# Substitutions in an antibody against a Micromonospora anti-sigma factor antagonist

The starting design was an antibody Fv, a heavy chain (HC) paired with a light chain (LC), set against a largely helical surface of an anti-sigma factor antagonist from Micromonospora.

Target: MKVARHAGDDGVVRLALAGELEMATVETLYDTVAEAIAAGRPGRLVIDLAGVTFCDSTGIGALLDARAAANSSGVAFQATNPRGVTRRTMQITGVFEVLTGATAA

Starting design: VH: QVQLVESGPEMRKPGESLKISCKTSGYIQPLDYIAWVRQLPGKGLQWMGIILLYLEHTRYHPSVQGHVTMSTDSSLTTAYLQWSSLKASDTGIYYCARLEGGIGSFNPFDSWGQGTLVTVSS VL: DIQLTQSPDSLAVSLGERATINCKSSQSLFFRRYGINLLAWYQHKSGQPPKLLFFWASTRASGVSDRFSGSGSGTDFTLTIDNLQAEDVALYYCQHNLSSNRNFGQGTKLEIK

Modelled complex:
């Protein structure tokens, strides 16, 4: 799994994930989130999931942990662009709205 | 309390197709996976891959990628392992096992099927 | 891909004695976030499905005798069977759960001397 970090001048840090989010890769996410929070204390942290091709329950747990880490540091959290199996996994586990900030339409 | 019941033994010739089954009972969580593990003659246990029952999403071990297909039925209670063209080297015992997939789960296989003997010979 | 190497490939141990089986991983199985090692042990007897003995390296599965113990961390793990009994004759496997290719070790055959 690879992470591309983009910091805007609006206080938003975006982490674009690419590849698989599962047991062997989630520590990369934990480390990158911790670095993003420590480096500048952004107003908002956005995890872009468009490039995630596989996500299991460990991957979902890591996203929830990233949300908790951001919130505990006063940083707003949002996951965006879940697709395919990632989106469906979030929906069947009941965490889609919690992670994306979307409400049922 | 999940029970896994596999289909009975099969005898085939090289080049024939085969589909074996693993029927689940008891409680299945939405993220539970069924794994397939085989034991070839004189060999140890070999990981083949997993299927997520609710979404029919699969991950194959490279050694079987393209040779086997994992699937599920419309009721999402039966996992299948299928060959379009068997080889003599496919002779062995095929186990299914449940991998508990709950959020934050790190558990290994806690429920196993009884095994399906597949014999492929001329 | 993570490789698991067991040693020895086979061993014969007298009844009542201790059997020791080692498993070495090509990379660390330690999952830092939760402080656990993603290594399991199985017993496999002819004509039966594999039976889980330990997970997270040292956590005993339900119904497993206290004569069995699992230990180790990182890349080196050990299964120990004290007071060996005839019903312990089996193949023993380690397995990792760190990645989606959850390979087994090659197995260790345990026999009565």
């Amino acid at each position: 799994m690879k992470v591309a970090r983009h910091a805007g001048d609006d206080g938003v840090v975006r982490l674009a994930l690419a590849g698989e989010l599962e047991m062997a890769t989630v520590e990369t996410l934990y480390d990158t989130v911790a670095e993003a929070i420590a480096a500048g204390r952004p107003g908002r942290l956005v995890i872009d999931l468009a490039g995630v091709t596989f996500c299991d329950s460990t991957g979902i747990g890591a996203l929830l942990d990233a949300r908790a880490a951001a919130n505990s540091s006063g940083v707003a959290f949002q996951a965006t662009n879940p697709r395919g199996v990632t989106r469906r996994t979030m929906q069947i586990t009941g965490v889609f709205e919690v992670l994306t900030g979307a409400t049922a339409a | 309390q999940v029970q896994l019941v596999e289909s009975g033994p099969e005898m085939r010739k090289p080049g024939e197709s085969l589909k074996i089954s693993c029927k689940t009972s008891g409680y299945i969580q939405p993220l539970d996976y069924i794994a397939w593990v085989r034991q070839l003659p004189g060999k140890g246990l070999q990981w083949m891959g997993i299927i997520l029952l609710y979404l029919e999403h699969t991950r194959y071990h490279p050694s079987v990628q393209g040779h086997v297909t994992m699937s599920t039925d419309s009721s999402l209670t039966t996992a299948y392992l299928q060959w379009s063209s068997l080889k003599a080297s496919d002779t062995g015992i095929y186990y299914c096992a449940r991998l508990e997939g709950g959020i934050g789960s790190f558990n290994p296989f806690d429920s196993w099927g009884q095994g399906t003997l597949v014999t492929v010979s001329s | 891909d993570i490789q698991l190497t067991q040693s020895p490939d086979s061993l014969a141990v007298s009844l009542g004695e201790r059997a020791t089986i080692n498993c070495k991983s090509s990379q660390s199985l330690f999952f830092r976030r939760y402080g656990i090692n993603l290594l399991a042990w199985y017993q496999h007897k002819s004509g039966q499905p594999p039976k889980l003995l330990f997970f997270w390296a040292s956590t005993r599965a339900s119904g497993v005798s206290d004569r069995f113990s699992g230990s180790g961390s990182g890349t080196d793990f050990t299964l120990t069977i004290d007071n060996l009994q005839a019903e312990d004759v089996a193949l023993y496997y380690c397995q990792h759960n760190l990645s989606s290719n959850r390979n087994f070790g090659q197995g260790t055959k345990l026999e009565i001397k």

Numbering runs sequentially along each chain, and antibody residues always carry HC or LC. CDR-H1 and CDR-H2 covered a hydrophobic patch around target F54, V85 and I92, with HC R59 forming a salt bridge to E20. CDR-H3 met target S57, I60 and M23, while CDR-L1 lay along the helix bearing E27, Y30 and D31.

All structures and binding changes here were computed from modelled interfaces, not measured. Each mutant was built on the incumbent, the best design so far, and compared with it.

## Mutant 1: LC R33Y

LC R33, in CDR-L1, packed against target Y30 and D65, formed a salt bridge with D65 and had a backbone hydrogen bond to E27. With tyrosine there, the design was predicted to bind better and became the incumbent.

The ring lay against E27 and Y30, and the residue hydrogen-bonded to D31. An aromatic face with a polar tip probably suited this helix enough to outweigh the lost salt bridge.

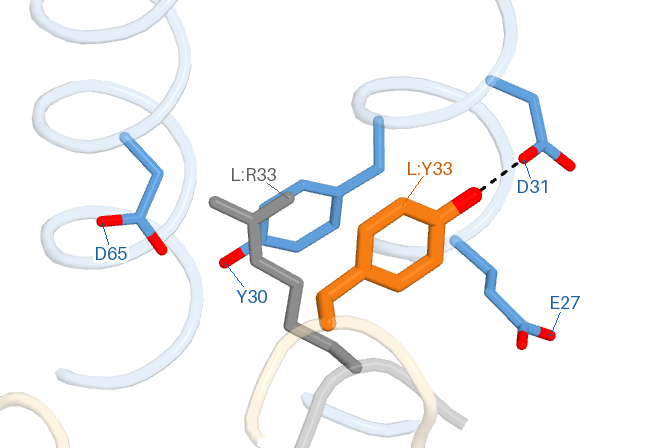
LC R33Y near target E27, Y30, D31 and D65, with the old side chain gray, the new one orange and target residues blue. The close-ups each come from a single predicted structure, whose polar contacts are dashed; a bond that most other predictions lack is treated as absent in the text.

## Mutant 2: HC P30R + HC Y54H + LC Y33E

HC P30 and HC Y54 both rested on target I92, while LC Y33 held E27, Y30 and D31. The mutant was predicted to bind far worse.

The model could not place it reliably, so its contacts are unknown. Glutamate beside acidic E27 and D31 may have been repelled, and I92 may have lost nonpolar cover, but no single substitution can be blamed.

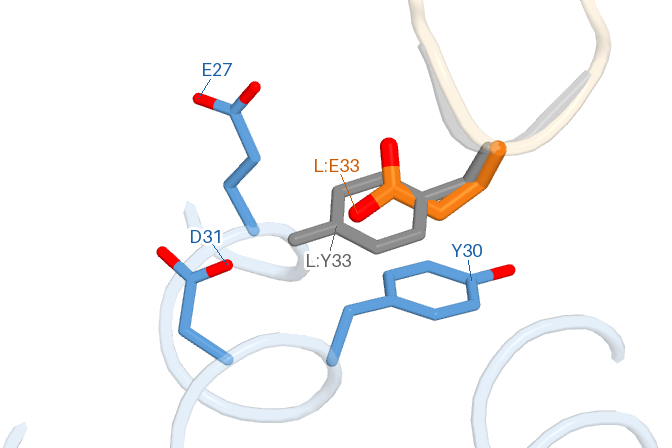
LC Y33E, overlaid on the incumbent's pose, with target E27, Y30 and D31.

## Mutant 3: HC F106P

HC F106, in CDR-H3, packed against target M23. Proline left predicted binding about the same, and the incumbent stayed.

Proline still reached M23, as did LC Y34, which lost its hydrogen bond to D65. A smaller nonpolar ring apparently sufficed in this setting.

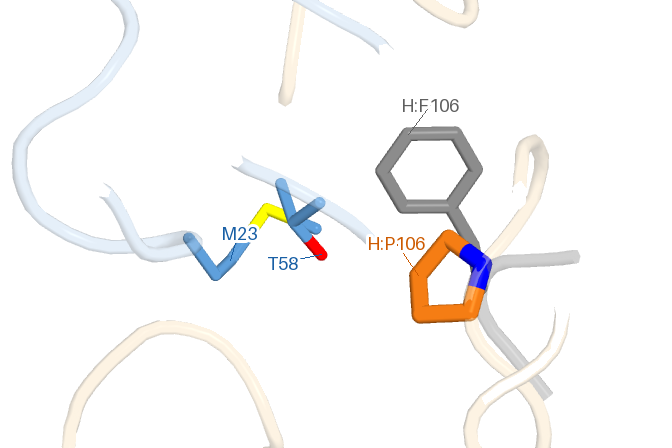
HC F106P beside target M23 and T58.

## Mutant 4: HC Y33T + LC Y33W + LC S100Y

HC Y33 lay against target D56, LC Y33 met E27, Y30 and D31, and LC S100 only grazed E22. Together, the substitutions were predicted to bind worse.

LC Y100 gained hydrogen bonds to E22 and D56, but HC T33 made no lasting contact, and LC W33 kept the packing without the D31 bond. HC I103 also left I60 and T93. These losses may have outweighed the gains.

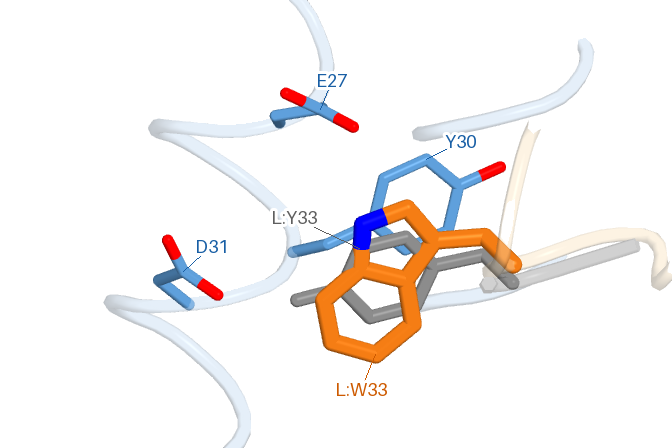
LC Y33W with target E27, Y30 and D31.

## Mutant 5: HC L55V

In the incumbent, HC L55 of CDR-H2 touched target V85. Shortening it to valine gave a design predicted to bind far better, which took over as incumbent.

Valine kept the V85 contact, and LC F31 gained one with Y30. The compact, branched side chain may have let the antibody settle more comfortably, though the contacts hardly explain so large a gain.

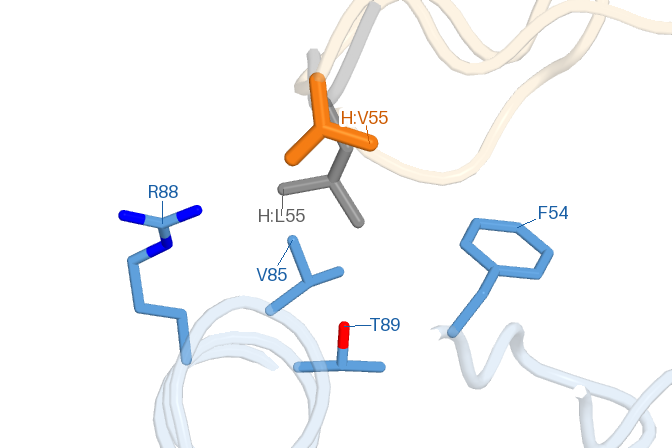
HC L55V among target F54, V85, R88 and T89.

## Mutant 6: HC H57Q

HC H57, also in CDR-H2, now hydrogen-bonded to target E20 and packed against F54. The glutamine mutant was predicted to bind far worse.

Glutamine touched F54 and V85 but traded the E20 bond for one to the C55 backbone, and HC L52 lost F54. Histidine's ring probably combined packing and hydrogen bonding in a way the flexible amide could not.

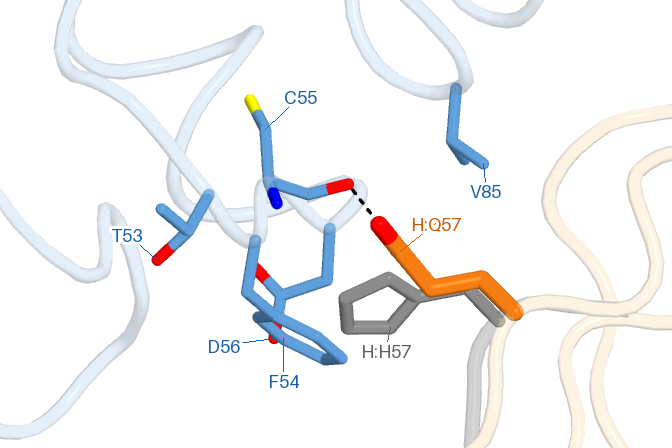
HC H57Q near target F54, C55 and V85, with the earlier antibody overlaid on the mutant's pose.

## Mutant 7: HC H57D

Aspartate next replaced the same histidine, with its links to target E20 and F54. The prediction was for far worse binding.

Aspartate touched F54 and V85 without bonding to E20, and HC Y33 lost a hydrogen bond to D56. Charge repulsion may have contributed, but neutral glutamine also fared badly, pointing to the loss of histidine itself.

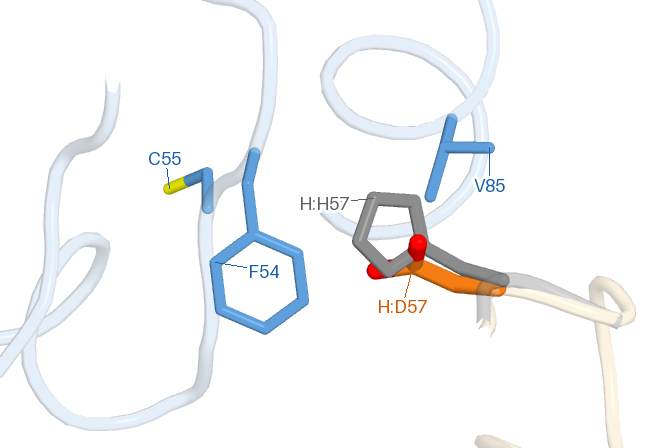
HC H57D near target F54, C55 and V85, with the earlier antibody superposed on the mutant's pose.

## Mutant 8: HC Y33F + HC I103K + LC S99M

HC Y33 hydrogen-bonded to target D56, HC I103 sat against S57, I60 and T93, and LC S99 brushed A24. This combination was predicted to bind far worse.

HC F33 still touched D56 but lacked the bonding hydroxyl, HC K103 reached only L64, and LC M99 added little. The missing bond and the charge at a largely nonpolar site are both plausible causes.

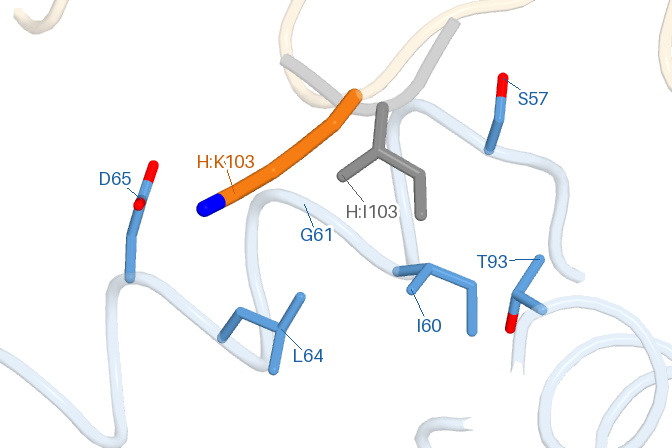
HC I103K with target S57, I60, L64 and T93.

## Mutant 9: HC L52Y + LC L38V + LC N97K

HC L52 packed against target F54 and LC L38 against M23, which LC N97 only skimmed. Worse binding was predicted for this mutant.

All three replacements kept those contacts, but HC Y33 came away from D56, and HC I103 from S57. The cost may therefore have arisen indirectly, through shifted neighbours.

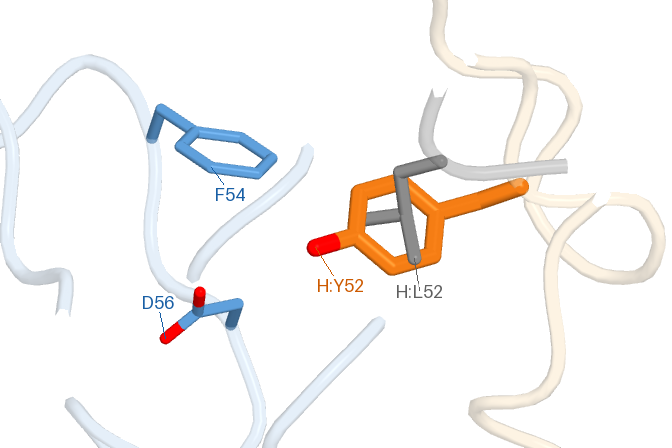
HC L52Y beside target F54 and D56.

## Mutant 10: HC G102K + LC Y34H + LC N97Q

HC G102 had only a glancing contact with target S57, as did LC N97 with M23, while LC Y34 hydrogen-bonded to D65. The mutant was predicted to bind better, and all three substitutions entered the incumbent.

HC K102 and HC G104 made backbone hydrogen bonds to S57, and HC F106 gained V26. LC H34 bonded to Y30, whereas LC Q97 had no stable contact. CDR-H3 may have seated better, but the individual contributions cannot be separated.

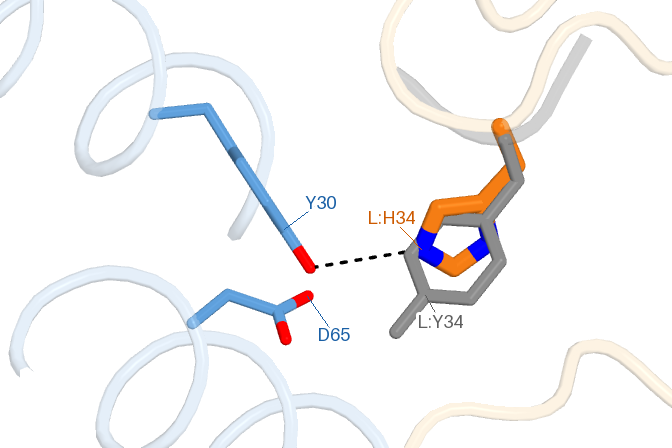
LC Y34H with target Y30 and D65.

## Mutant 11: HC H57Q

In the new incumbent, HC H57 still engaged target E20 and F54. Glutamine was again predicted to bind far worse.

It packed against F54 and V85 without the E20 bond, and HC G104 lost its bond to S57. The repeat strengthened the inference that histidine's link to E20 mattered.

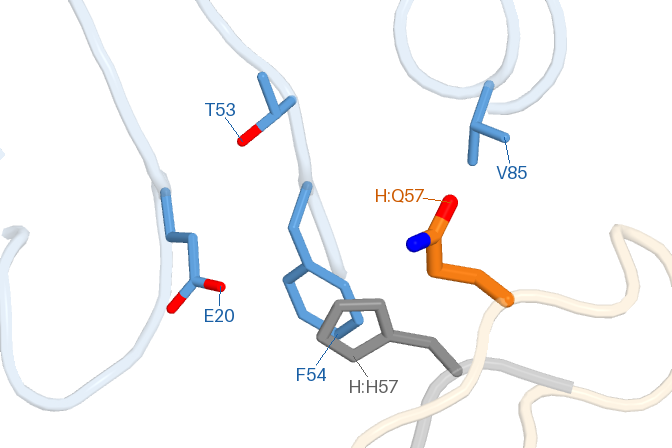
HC H57Q with target E20, T53, F54 and V85.

## Mutant 12: HC F106P

HC F106 by now spanned target M23, V26 and T58. On this background, proline was predicted to bind worse.

It retained only M23. The substitution tolerated earlier probably became costly because phenylalanine had acquired more contacts to lose.

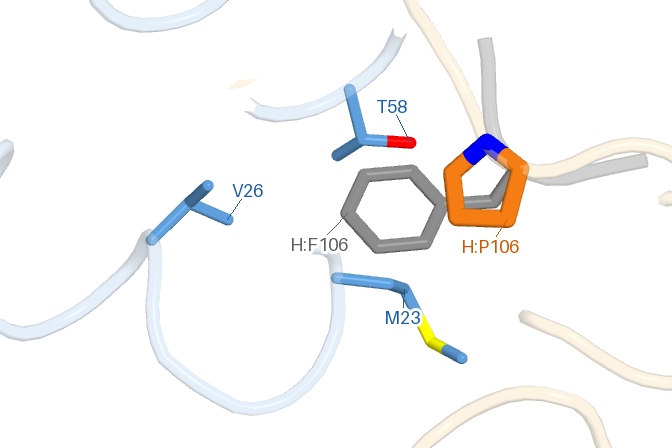
HC F106P with target M23, V26 and T58.

## Mutant 13: LC G35K

LC G35, in CDR-L1, had no persistent contact with the target. Predicted binding was essentially unchanged with lysine, which was not retained.

Lysine found no partner either, so its charge probably had little to act on. HC F106 lost T58 without evident cost.

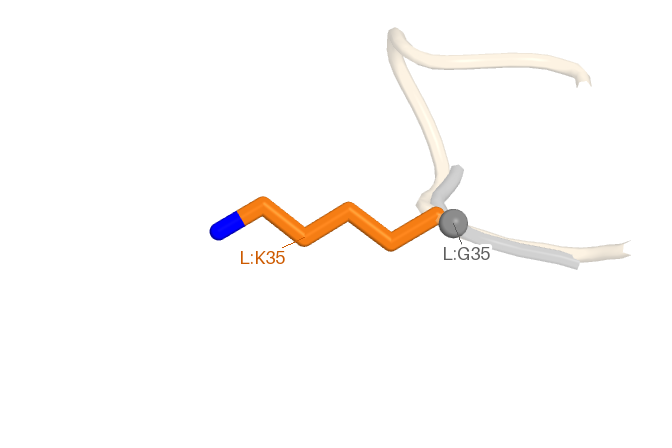
LC G35K, with no target residue close enough to draw.

## Mutant 14: HC G101N

HC G101, in CDR-H3, lightly touched target S57. With asparagine, the antibody was predicted to bind worse.

Asparagine packed against S57 and added hydrogen bonds to it, so the contacts do not explain the decline. The loop may have needed glycine's backbone freedom.

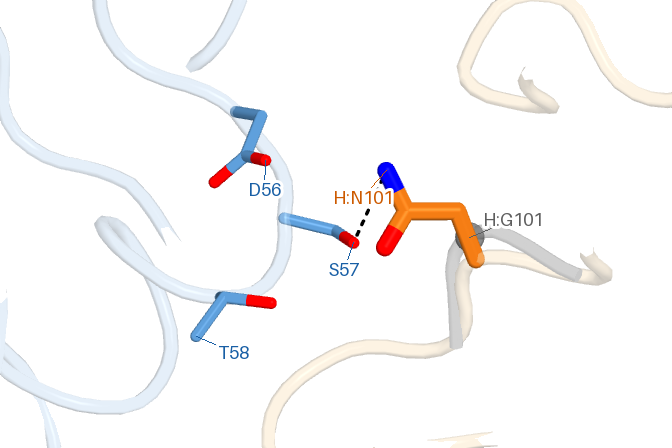
HC G101N near target D56, S57 and T58.

## Mutant 15: LC Y33I

LC Y33 lay across target E27, Y30 and D31 and hydrogen-bonded to D31. The isoleucine mutant was predicted to bind worse.

Isoleucine touched only Y30, while LC F31 lost E27 and LC H34 lost its bond to Y30. Hydrophobicity alone apparently could not replace tyrosine's reach and hydroxyl.

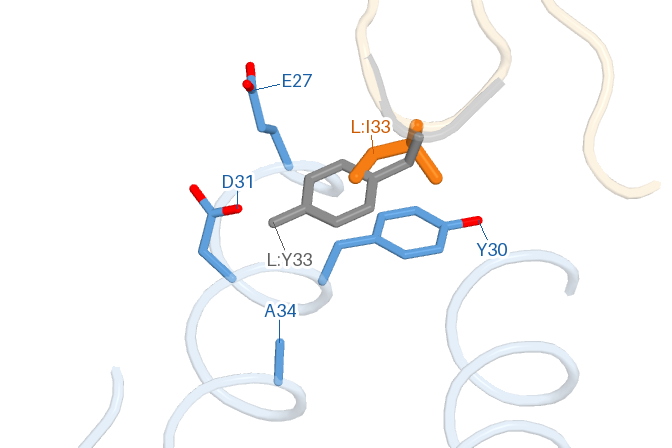
LC Y33I with target E27, Y30, D31 and A34.

## The final design and what the target wants

The best design was mutant 10, carrying HC L55V + HC G102K + LC R33Y + LC Y34H + LC N97Q. It was predicted to bind far better than the start, with a confidently modelled interface.

Final design: VH: QVQLVESGPEMRKPGESLKISCKTSGYIQPLDYIAWVRQLPGKGLQWMGIILLYVEHTRYHPSVQGHVTMSTDSSLTTAYLQWSSLKASDTGIYYCARLEGKIGSFNPFDSWGQGTLVTVSS VL: DIQLTQSPDSLAVSLGERATINCKSSQSLFFRYHGINLLAWYQHKSGQPPKLLFFWASTRASGVSDRFSGSGSGTDFTLTIDNLQAEDVALYYCQHQLSSNRNFGQGTKLEIK

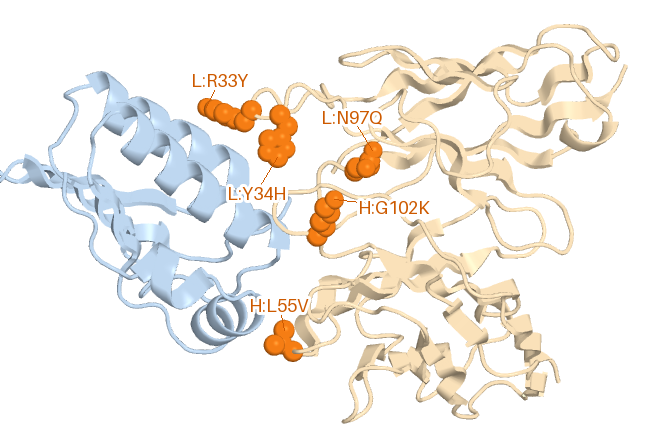
The final complex, with the target pale blue, the antibody pale orange and side chains that differ from the start as orange spheres.

The predictions favor compact valine at HC 55 against target F54 and V85, histidine at HC 57 linking F54 and E20, and tyrosine at LC 33 covering E27 and Y30 while bonding to D31. In CDR-H3, they favor glycine at HC 101 and phenylalanine at HC 106 over M23 and V26.

Evidence from combined substitutions is less certain. It supports tyrosine at HC 33 for D56, nonpolar isoleucine at HC 103 for I60 and T93, backbone hydrogen bonds to S57, and nonpolar cover for I92.

The predictions argue against replacing HC H57 with glutamine or aspartate, shrinking the aromatic side chains at LC 33 or HC 106, and, more tentatively, putting charge at HC 103 or an acid beside E27 and D31. Extra hydrogen bonds alone did not ensure better predicted binding.